A lysine on a helical face of D-dopachrome decarboxylase sits at the heart of this site, offering a nanobody both a charged tip and a long aliphatic stem.

Target sequence: MPFCELNTSVPKAKVDESFVKEFSQLVANIVDGPEKGVTIQVNPDQIIIRAGSMEPSAIAEIHGYNPDYFTDVMREKWVVSLTSFLSEKLGITDHGRIIVSFHHKAPTHVGIFGKLVSQMKPK

Starting nanobody: EVQLVESGGGLVQPGGSLTLSCAASGFTSSIIITAWYRQAPGKKRELVAYIDKDGRTGYMKSVKGRFTISRDNAKNSVYLQMNSLRAEDTAVYYCAADDLKTLYQYWGQGTLVTVSS

This is the structural model for those sequences.
Amino acid sequence: MPFCELNTSVPKAKVDESFVKEFSQLVANIVDGPEKGVTIQVNPDQIIIRAGSMEPSAIAEIHGYNPDYFTDVMREKWVVSLTSFLSEKLGITDHGRIIVSFHHKAPTHVGIFGKLVSQMKPK
Amino acid sequence: EVQLVESGGGLVQPGGSLTLSCAASGFTSSIIITAWYRQAPGKKRELVAYIDKDGRTGYMKSVKGRFTISRDNAKNSVYLQMNSLRAEDTAVYYCAADDLKTLYQYWGQGTLVTVSS
Repeated sequence: MPFCELNTSVPKAKVDESFVKEFSQLVANIVDGPEKGVTIQVNPDQIIIRAGSMEPSAIAEIHGYNPDYFTDVMREKWVVSLTSFLSEKLGITDHGRIIVSFHHKAPTHVGIFGKLVSQMKPK
Repeated sequence: EVQLVESGGGLVQPGGSLTLSCAASGFTSSIIITAWYRQAPGKKRELVAYIDKDGRTGYMKSVKGRFTISRDNAKNSVYLQMNSLRAEDTAVYYCAADDLKTLYQYWGQGTLVTVSS
């Protein structure tokens, strides 16, 4: 179950419902999994300075407990796919202003359905 | 719509080589990644290698240095050159393409690679 948090200085008008739905579908495709397991949170209108510049920027934080989503090759795929998507949809042409970071958590450090993931049986 | 057809699978001895091909029809410039996945019996499907629209590539750790992904745009094809094959490389290999315009991930039917002495 990936959880993606996007913080961007881009205005709210550019991150409408269509954008969020497209982002959710893209993440499902990246992980080769069902969209029902994807959570997207988008924070537009953020104050971000990068390399001394206030030009438009985006910071995507990818959280989850499934180690299959955080292998070396998967992290590279995440970066390529998200950079292309965010550049095109948010109009951020300088890819150096799009940052993707990964937060792989132990099943003991994620809770859902009122339980720790470590307390649930594998499907 | 994109359709993908894999070929080149077969039986090979350890240390041998194979080249897998993924032929695309309807291939568009909105494909951002084409990749090879594999699935061994009783295991989850795993990403092996990818190539993006700019020619950047990535490989899973266990195949880096042995496998090479490449693309021939004139033939609408992506290849996986597999060298120094090991028994643990035995799997069905799938080609997949991610399309930013349709937001669909397209899959081929798979081609079996068996590495056995």

All structures and binding effects here come from computation, not experiment. Numbering is sequential along each chain and follows no antibody scheme.

The lysine is target K77. It forms a salt bridge with binder D98 and a hydrogen bond with Y37, while I33 and L47 lie against it. The nanobody's CDR1 and CDR2 cover the surrounding helix, and CDR3 reaches across to another that carries target E22, Q25 and N29. Framework residues K44 and R45 pair with target D68 and D32, respectively. Each step modifies the incumbent, the best design so far, and is judged against it.

## Step 1: I33→Y and Y59→K

Binder I33, in CDR1, rests against target K77 and V80, while Y59, in CDR2, only grazes V73 and E76. Together the substitutions are predicted to diminish binding, and both are dropped. The variant cannot be placed reliably on the target. Tyrosine may crowd K77, but either change could be responsible.

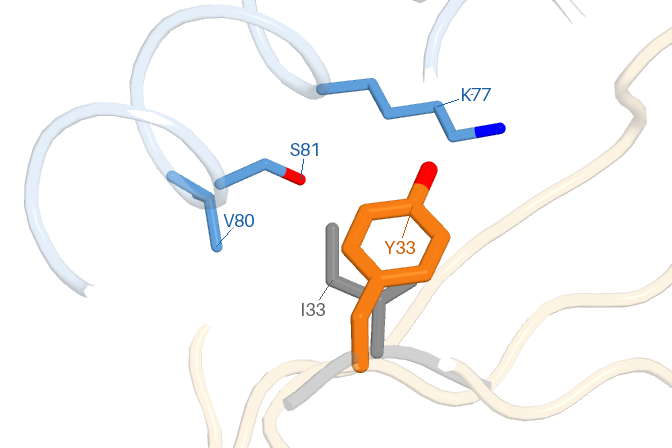
I33→Y beside target K77, V80 and S81, with the old side chain gray, the new one orange and target residues blue. Here and below, any dashes link polar atoms that lie close in one sampled model; the text counts only contacts that most of the models share.

## Step 2: D98→E

This substitution lengthens the CDR3 acid that pairs with target K77. The modelled interface deteriorates sharply, leaving no dependable binding geometry. Since the charge is unchanged, the extra methylene probably misplaces the carboxylate or disturbs the loop.

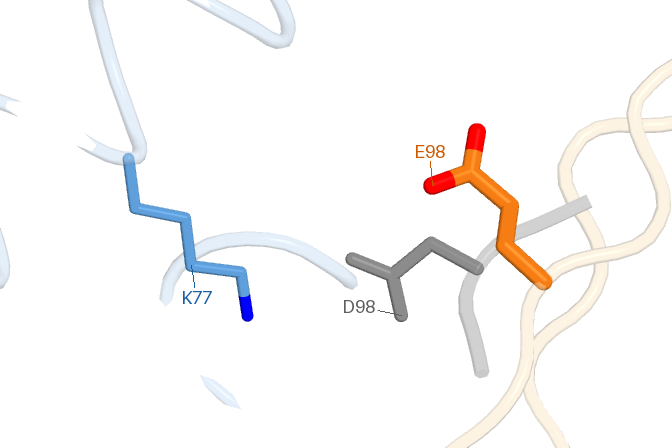
D98→E overlaid on the incumbent's pose, next to target K77.

## Step 3: T57→N and L100→Y

T57 in CDR2 brushes target E76, and L100 in CDR3 leans on target F85. The pair is predicted to diminish binding greatly, and the new contacts are uncertain. A phenol may not fit where leucine does, though the asparagine could also contribute.

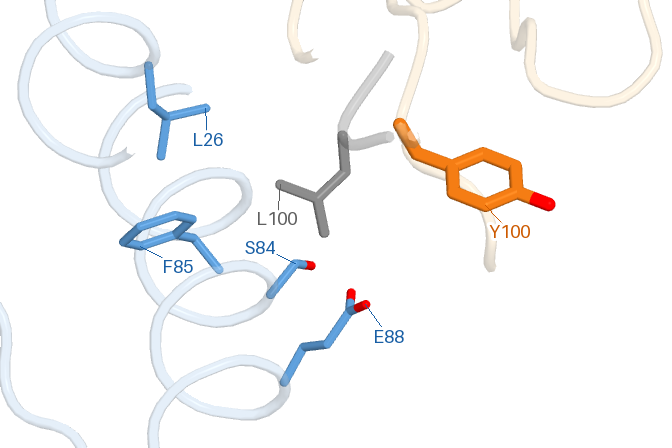
L100→Y superimposed on the incumbent's pose, among target L26, S84, F85 and E88.

## Step 4: S29→F and L103→G

Binder S29, in CDR1, has no consistent partner. L103, in CDR3, lies against target E22 and Q25 and hydrogen-bonds through its backbone to target N29. With both replaced, the modelled interface deteriorates severely and no clear pose emerges. Losing the leucine side chain is a plausible cause, although this step cannot separate the two changes.

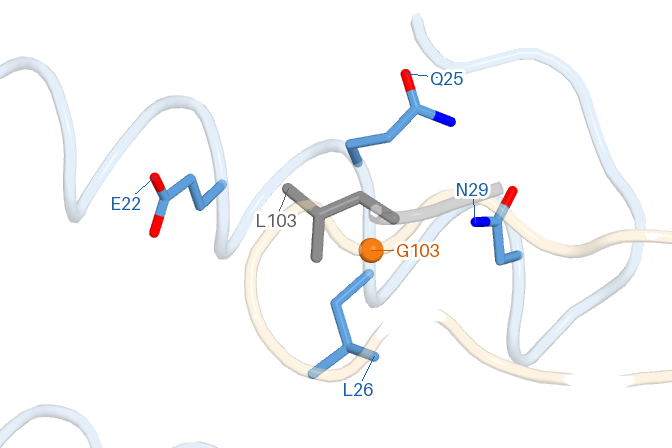
L103→G with target E22, Q25, L26 and N29.

## Step 5: D52→F

An aromatic ring replaces the CDR2 aspartate that sits against target V80. This is predicted to diminish binding substantially, with no trustworthy placement of the nanobody. Phenylalanine ordinarily suits a valine neighbour, so perhaps space is short or the aspartate helps shape its own loop.

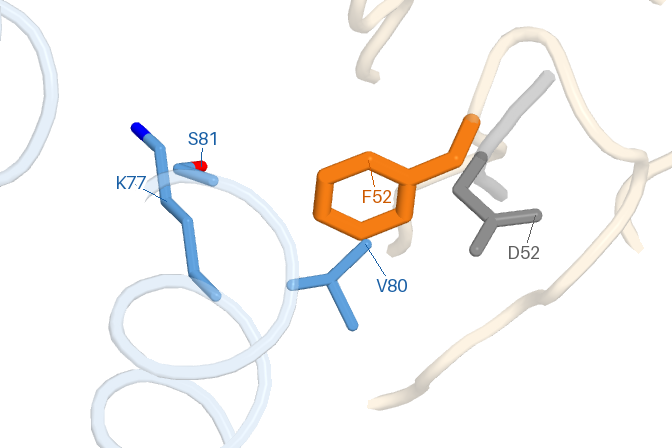
D52→F near target K77, V80 and S81.

## Step 6: Y50→H and L100→F

Y50 in CDR2 spans target V73, E76 and V80 and hydrogen-bonds to E76, while binder L100 meets target F85. The modelled interface deteriorates badly, and its geometry becomes uncertain. Histidine may lack tyrosine's reach, and a ring may be awkward at position 100, but neither effect is isolated.

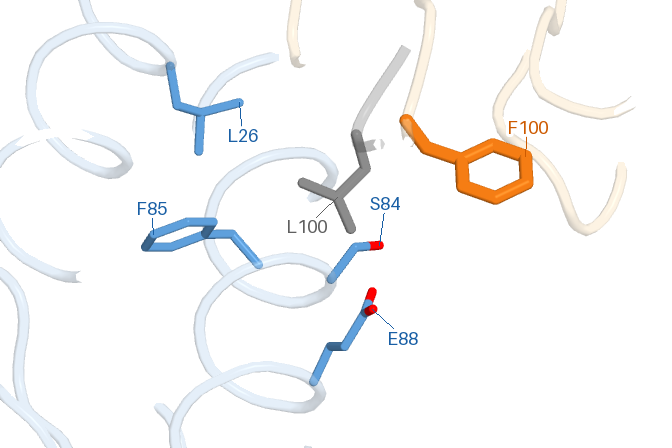
L100→F laid onto the incumbent's pose, with target L26, S84, F85 and E88.

## Step 7: I32→L and G58→S

I32 in CDR1 contacts target S81, and G58 in CDR2 just skims V73 and E76. The substitutions are predicted to diminish binding steeply. Without a reliable pose, I can only suggest that altered branching spoils the fit at position 32, or that position 58 has little room for a side chain.

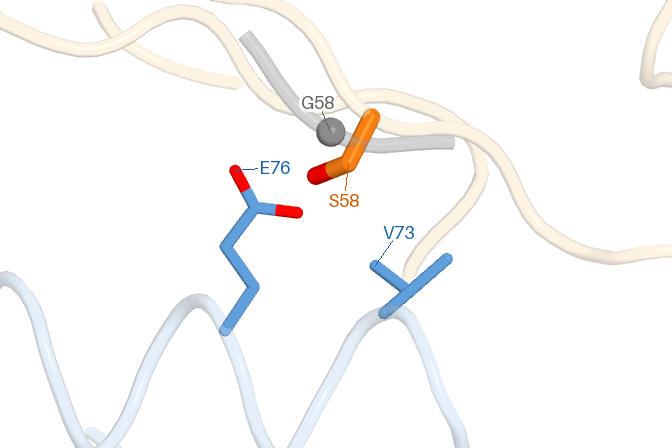
G58→S opposite target V73 and E76.

## Step 8: Y50→K

Here Y50 alone changes, putting a positive charge where the ring meets target V73, E76 and V80. The modelled interface deteriorates markedly, and no convincing arrangement remains. Lysine could in principle pair with E76, but a flexible chain is probably a poor replacement for a broad ring covering the valines.

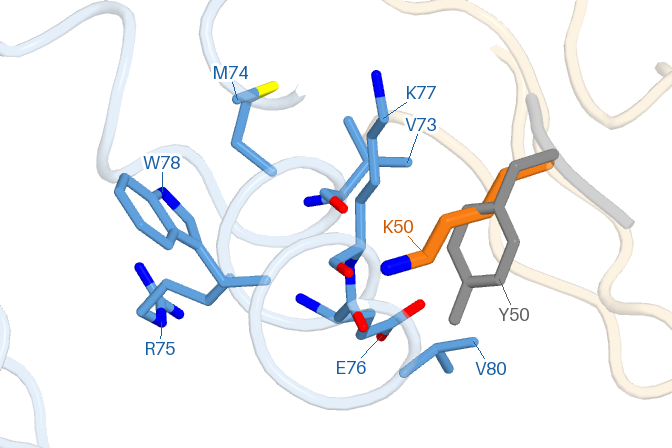
Y50→K overlaid on the incumbent's pose, along the target stretch that includes V73, E76, K77 and V80.

## Step 9: D52→L

Binder D52, beside target V80, now becomes an aliphatic residue of similar shape. Leucine is predicted to diminish binding heavily, and its contacts cannot be assigned. Both hydrophobic replacements fare poorly, which suggests that aspartate's polarity matters, perhaps in organizing CDR2.

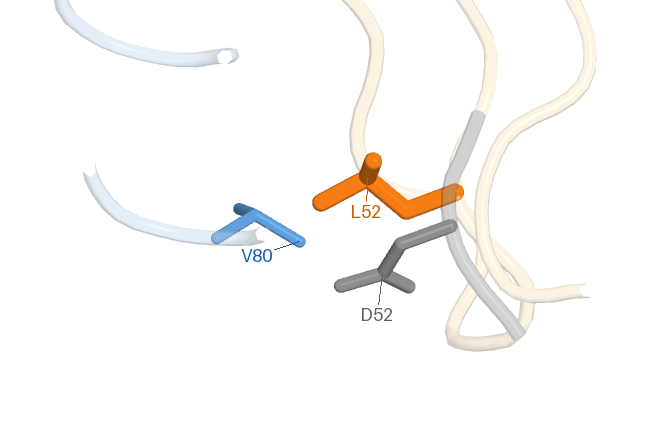
D52→L next to target V80.

## Step 10: G58→F

A large ring goes onto the CDR2 glycine that lightly touches target V73 and E76. The modelled interface deteriorates drastically, with no settled pose. As with serine earlier, the likely difficulty is limited clearance or a backbone shape that favors glycine.

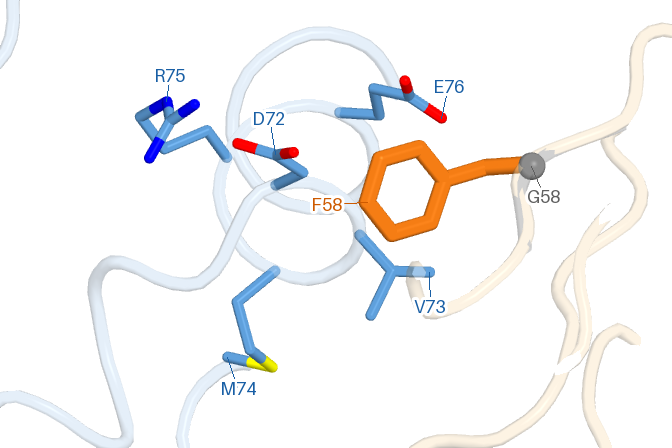
G58→F superimposed on the incumbent's pose, facing target D72 through E76.

## Step 11: L103→G

This time the CDR3 side chain lying against target E22 and Q25 is removed by itself. That is enough to diminish predicted binding greatly and leave the pose undefined. Glycine could still make the backbone hydrogen bond to target N29, so lost packing or a looser loop is the likelier cause. The starting design remains the incumbent.

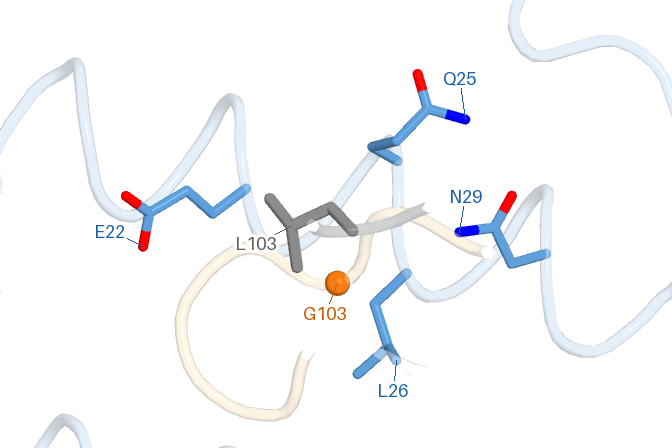
L103→G beside target E22, Q25, L26 and N29.

## Step 12: Y59→L

Leucine replaces the CDR2 tyrosine that makes glancing contact with target V73 and E76. The substitution is predicted to boost binding, and this variant becomes the incumbent. L59 merely grazes V73, while binder I32 gains contact with target S84. The nanobody may settle a little differently, but the contacts at position 59 do not explain the gain.

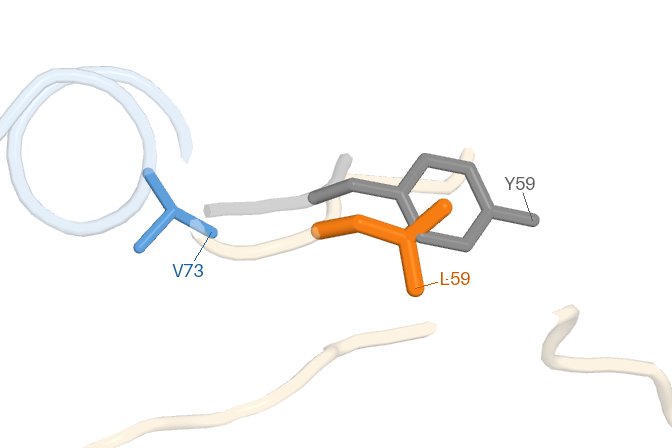
Y59→L near target V73.

## Step 13: D98→E

Glutamate is tried in the new incumbent, where binder D98 only brushes target N29 and K77. Once more the modelled interface deteriorates sharply and the pose is unreliable, so aspartate stays. With no clear salt bridge to lose this time, the result suggests that the longer side chain is itself hard to accommodate.

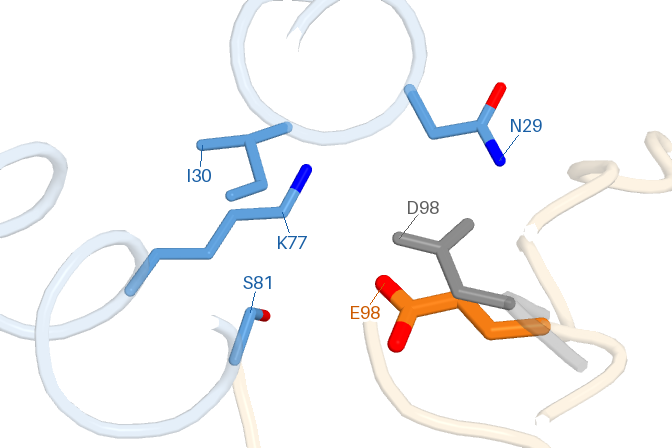
D98→E laid onto the incumbent's pose, among target N29, I30, K77 and S81.

## Step 14: L59→F and L103→Y

Two binder leucines become aromatic: L59, at the edge of target V73, and L103, which now rests on E22, Q25 and L26. The combination is predicted to diminish binding and is set aside. F59 skims V73 and E76. Y103 keeps the backbone bond to target N29 but lies against F85 and K89 instead. Binder L100 loses its contact with F85, and I32 with S81. The tyrosine may be displacing L100, though F59 could share the blame.

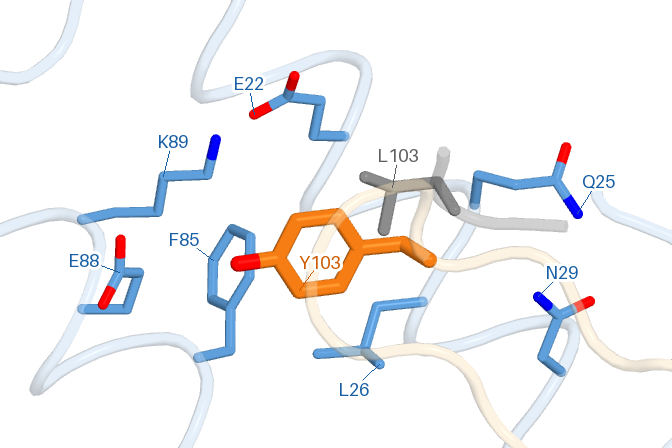
L103→Y amid target E22, Q25, L26, N29, F85, E88 and K89.

## Step 15: L103→I

The CDR3 leucine against target E22, Q25 and L26 is exchanged for its β-branched isomer. The modelled interface improves greatly, giving a new incumbent. I103 keeps those contacts and the backbone bond to N29, and also reaches target F85. Its shape probably lets it bridge the two helices, whereas tyrosine trades packing against one for the other.

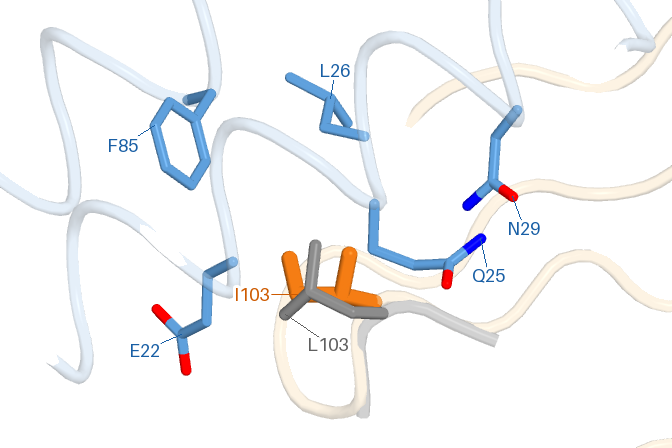
L103→I with target E22, Q25, L26, N29 and F85.

## Step 16: Y104→T and Q105→S

In CDR3, Y104 scarcely meets target N29, whereas Q105 lies against it and hydrogen-bonds to its backbone. Shrinking both is predicted to boost binding, and the pair is carried forward. T104 and S105 only graze N29, so that hydrogen bond is gone, but binder D98 regains its salt bridge with target K77. Smaller neighbours may let the acid settle into place, although neither substitution can be credited alone.

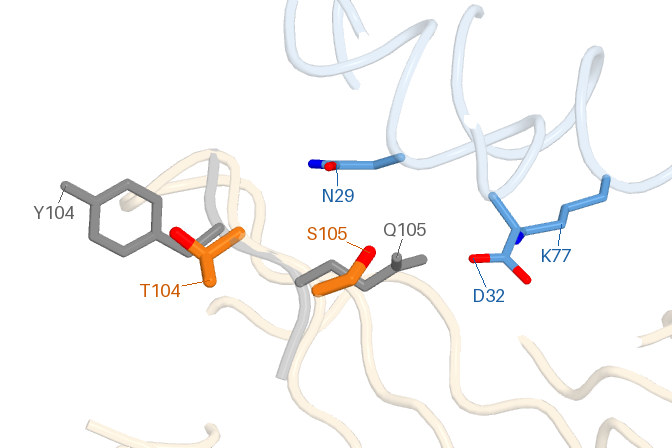
Y104→T and Q105→S near target N29, D32 and K77.

## Step 17: L59→Y and T104→Q

Binder L59, marginally in contact with target V73, reverts to tyrosine, while T104, on the fringe of target N29, becomes glutamine. Predicted binding is essentially unchanged, and the incumbent stands. Both new residues make the same faint contacts as their predecessors. Leucine's earlier advantage may depend on context, or glutamine may offset its loss.

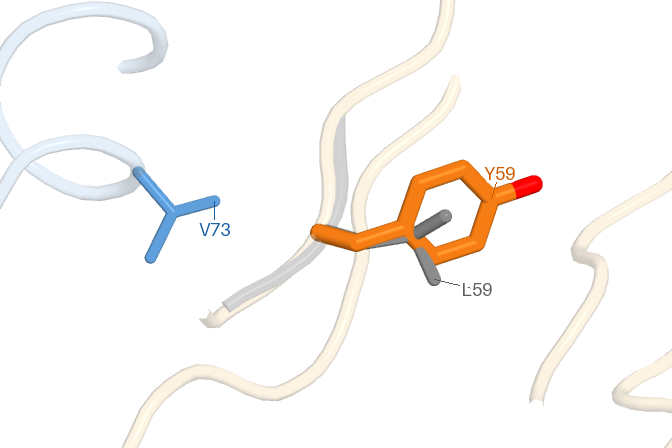
L59→Y beside target V73.

## What the target wants

The best design is the incumbent from step 16, carrying Y59→L, L103→I, Y104→T and Q105→S. Its interface is modelled with confidence and improves greatly on the starting one.

Final nanobody: EVQLVESGGGLVQPGGSLTLSCAASGFTSSIIITAWYRQAPGKKRELVAYIDKDGRTGLMKSVKGRFTISRDNAKNSVYLQMNSLRAEDTAVYYCAADDLKTITSYWGQGTLVTVSS

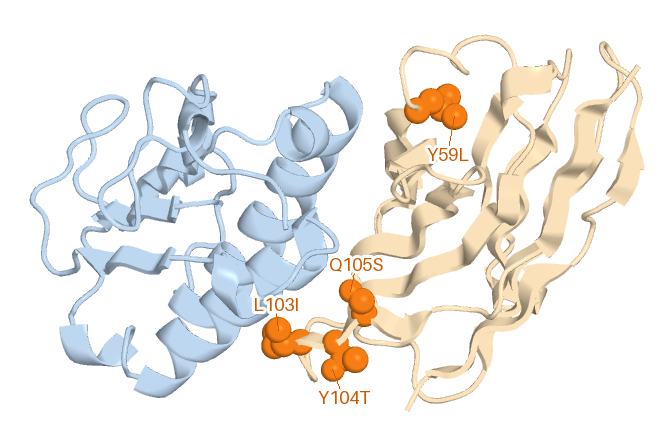
The final complex, with the target pale blue, the binder pale orange and side chains that differ from the start as orange spheres.

The predictions favor a binder that surrounds target K77, with a short acid at position 98, a hydrogen-bonding tyrosine at 37, and aliphatic side chains at 33 and 47. Along the same helix, they favor tyrosine at 50 to cover target V73 and V80 and bond to E76, with aspartate at 52 and glycine at 58. Binder I32 meets target S81 and S84. The framework salt bridges from K44 and R45, and the contact of binder W107 with target D32, are present at both start and finish but go untested.

In CDR3, branched aliphatic residues suit the models: leucine at 100 against target S84, F85 and E88, and above all isoleucine at 103, spanning E22, Q25, L26 and F85 while its backbone holds N29. Binder positions 59, 104 and 105 end up peripheral, with leucine, threonine and serine a favorable combination, though not the only one.

The models argue against lengthening the acid at 98, making 52 hydrophobic, putting lysine at 50, adding bulk at 58 or stripping the side chain from 103. Aromatic rings at 33, 100 and 103 also look unpromising, though that evidence comes only from paired substitutions.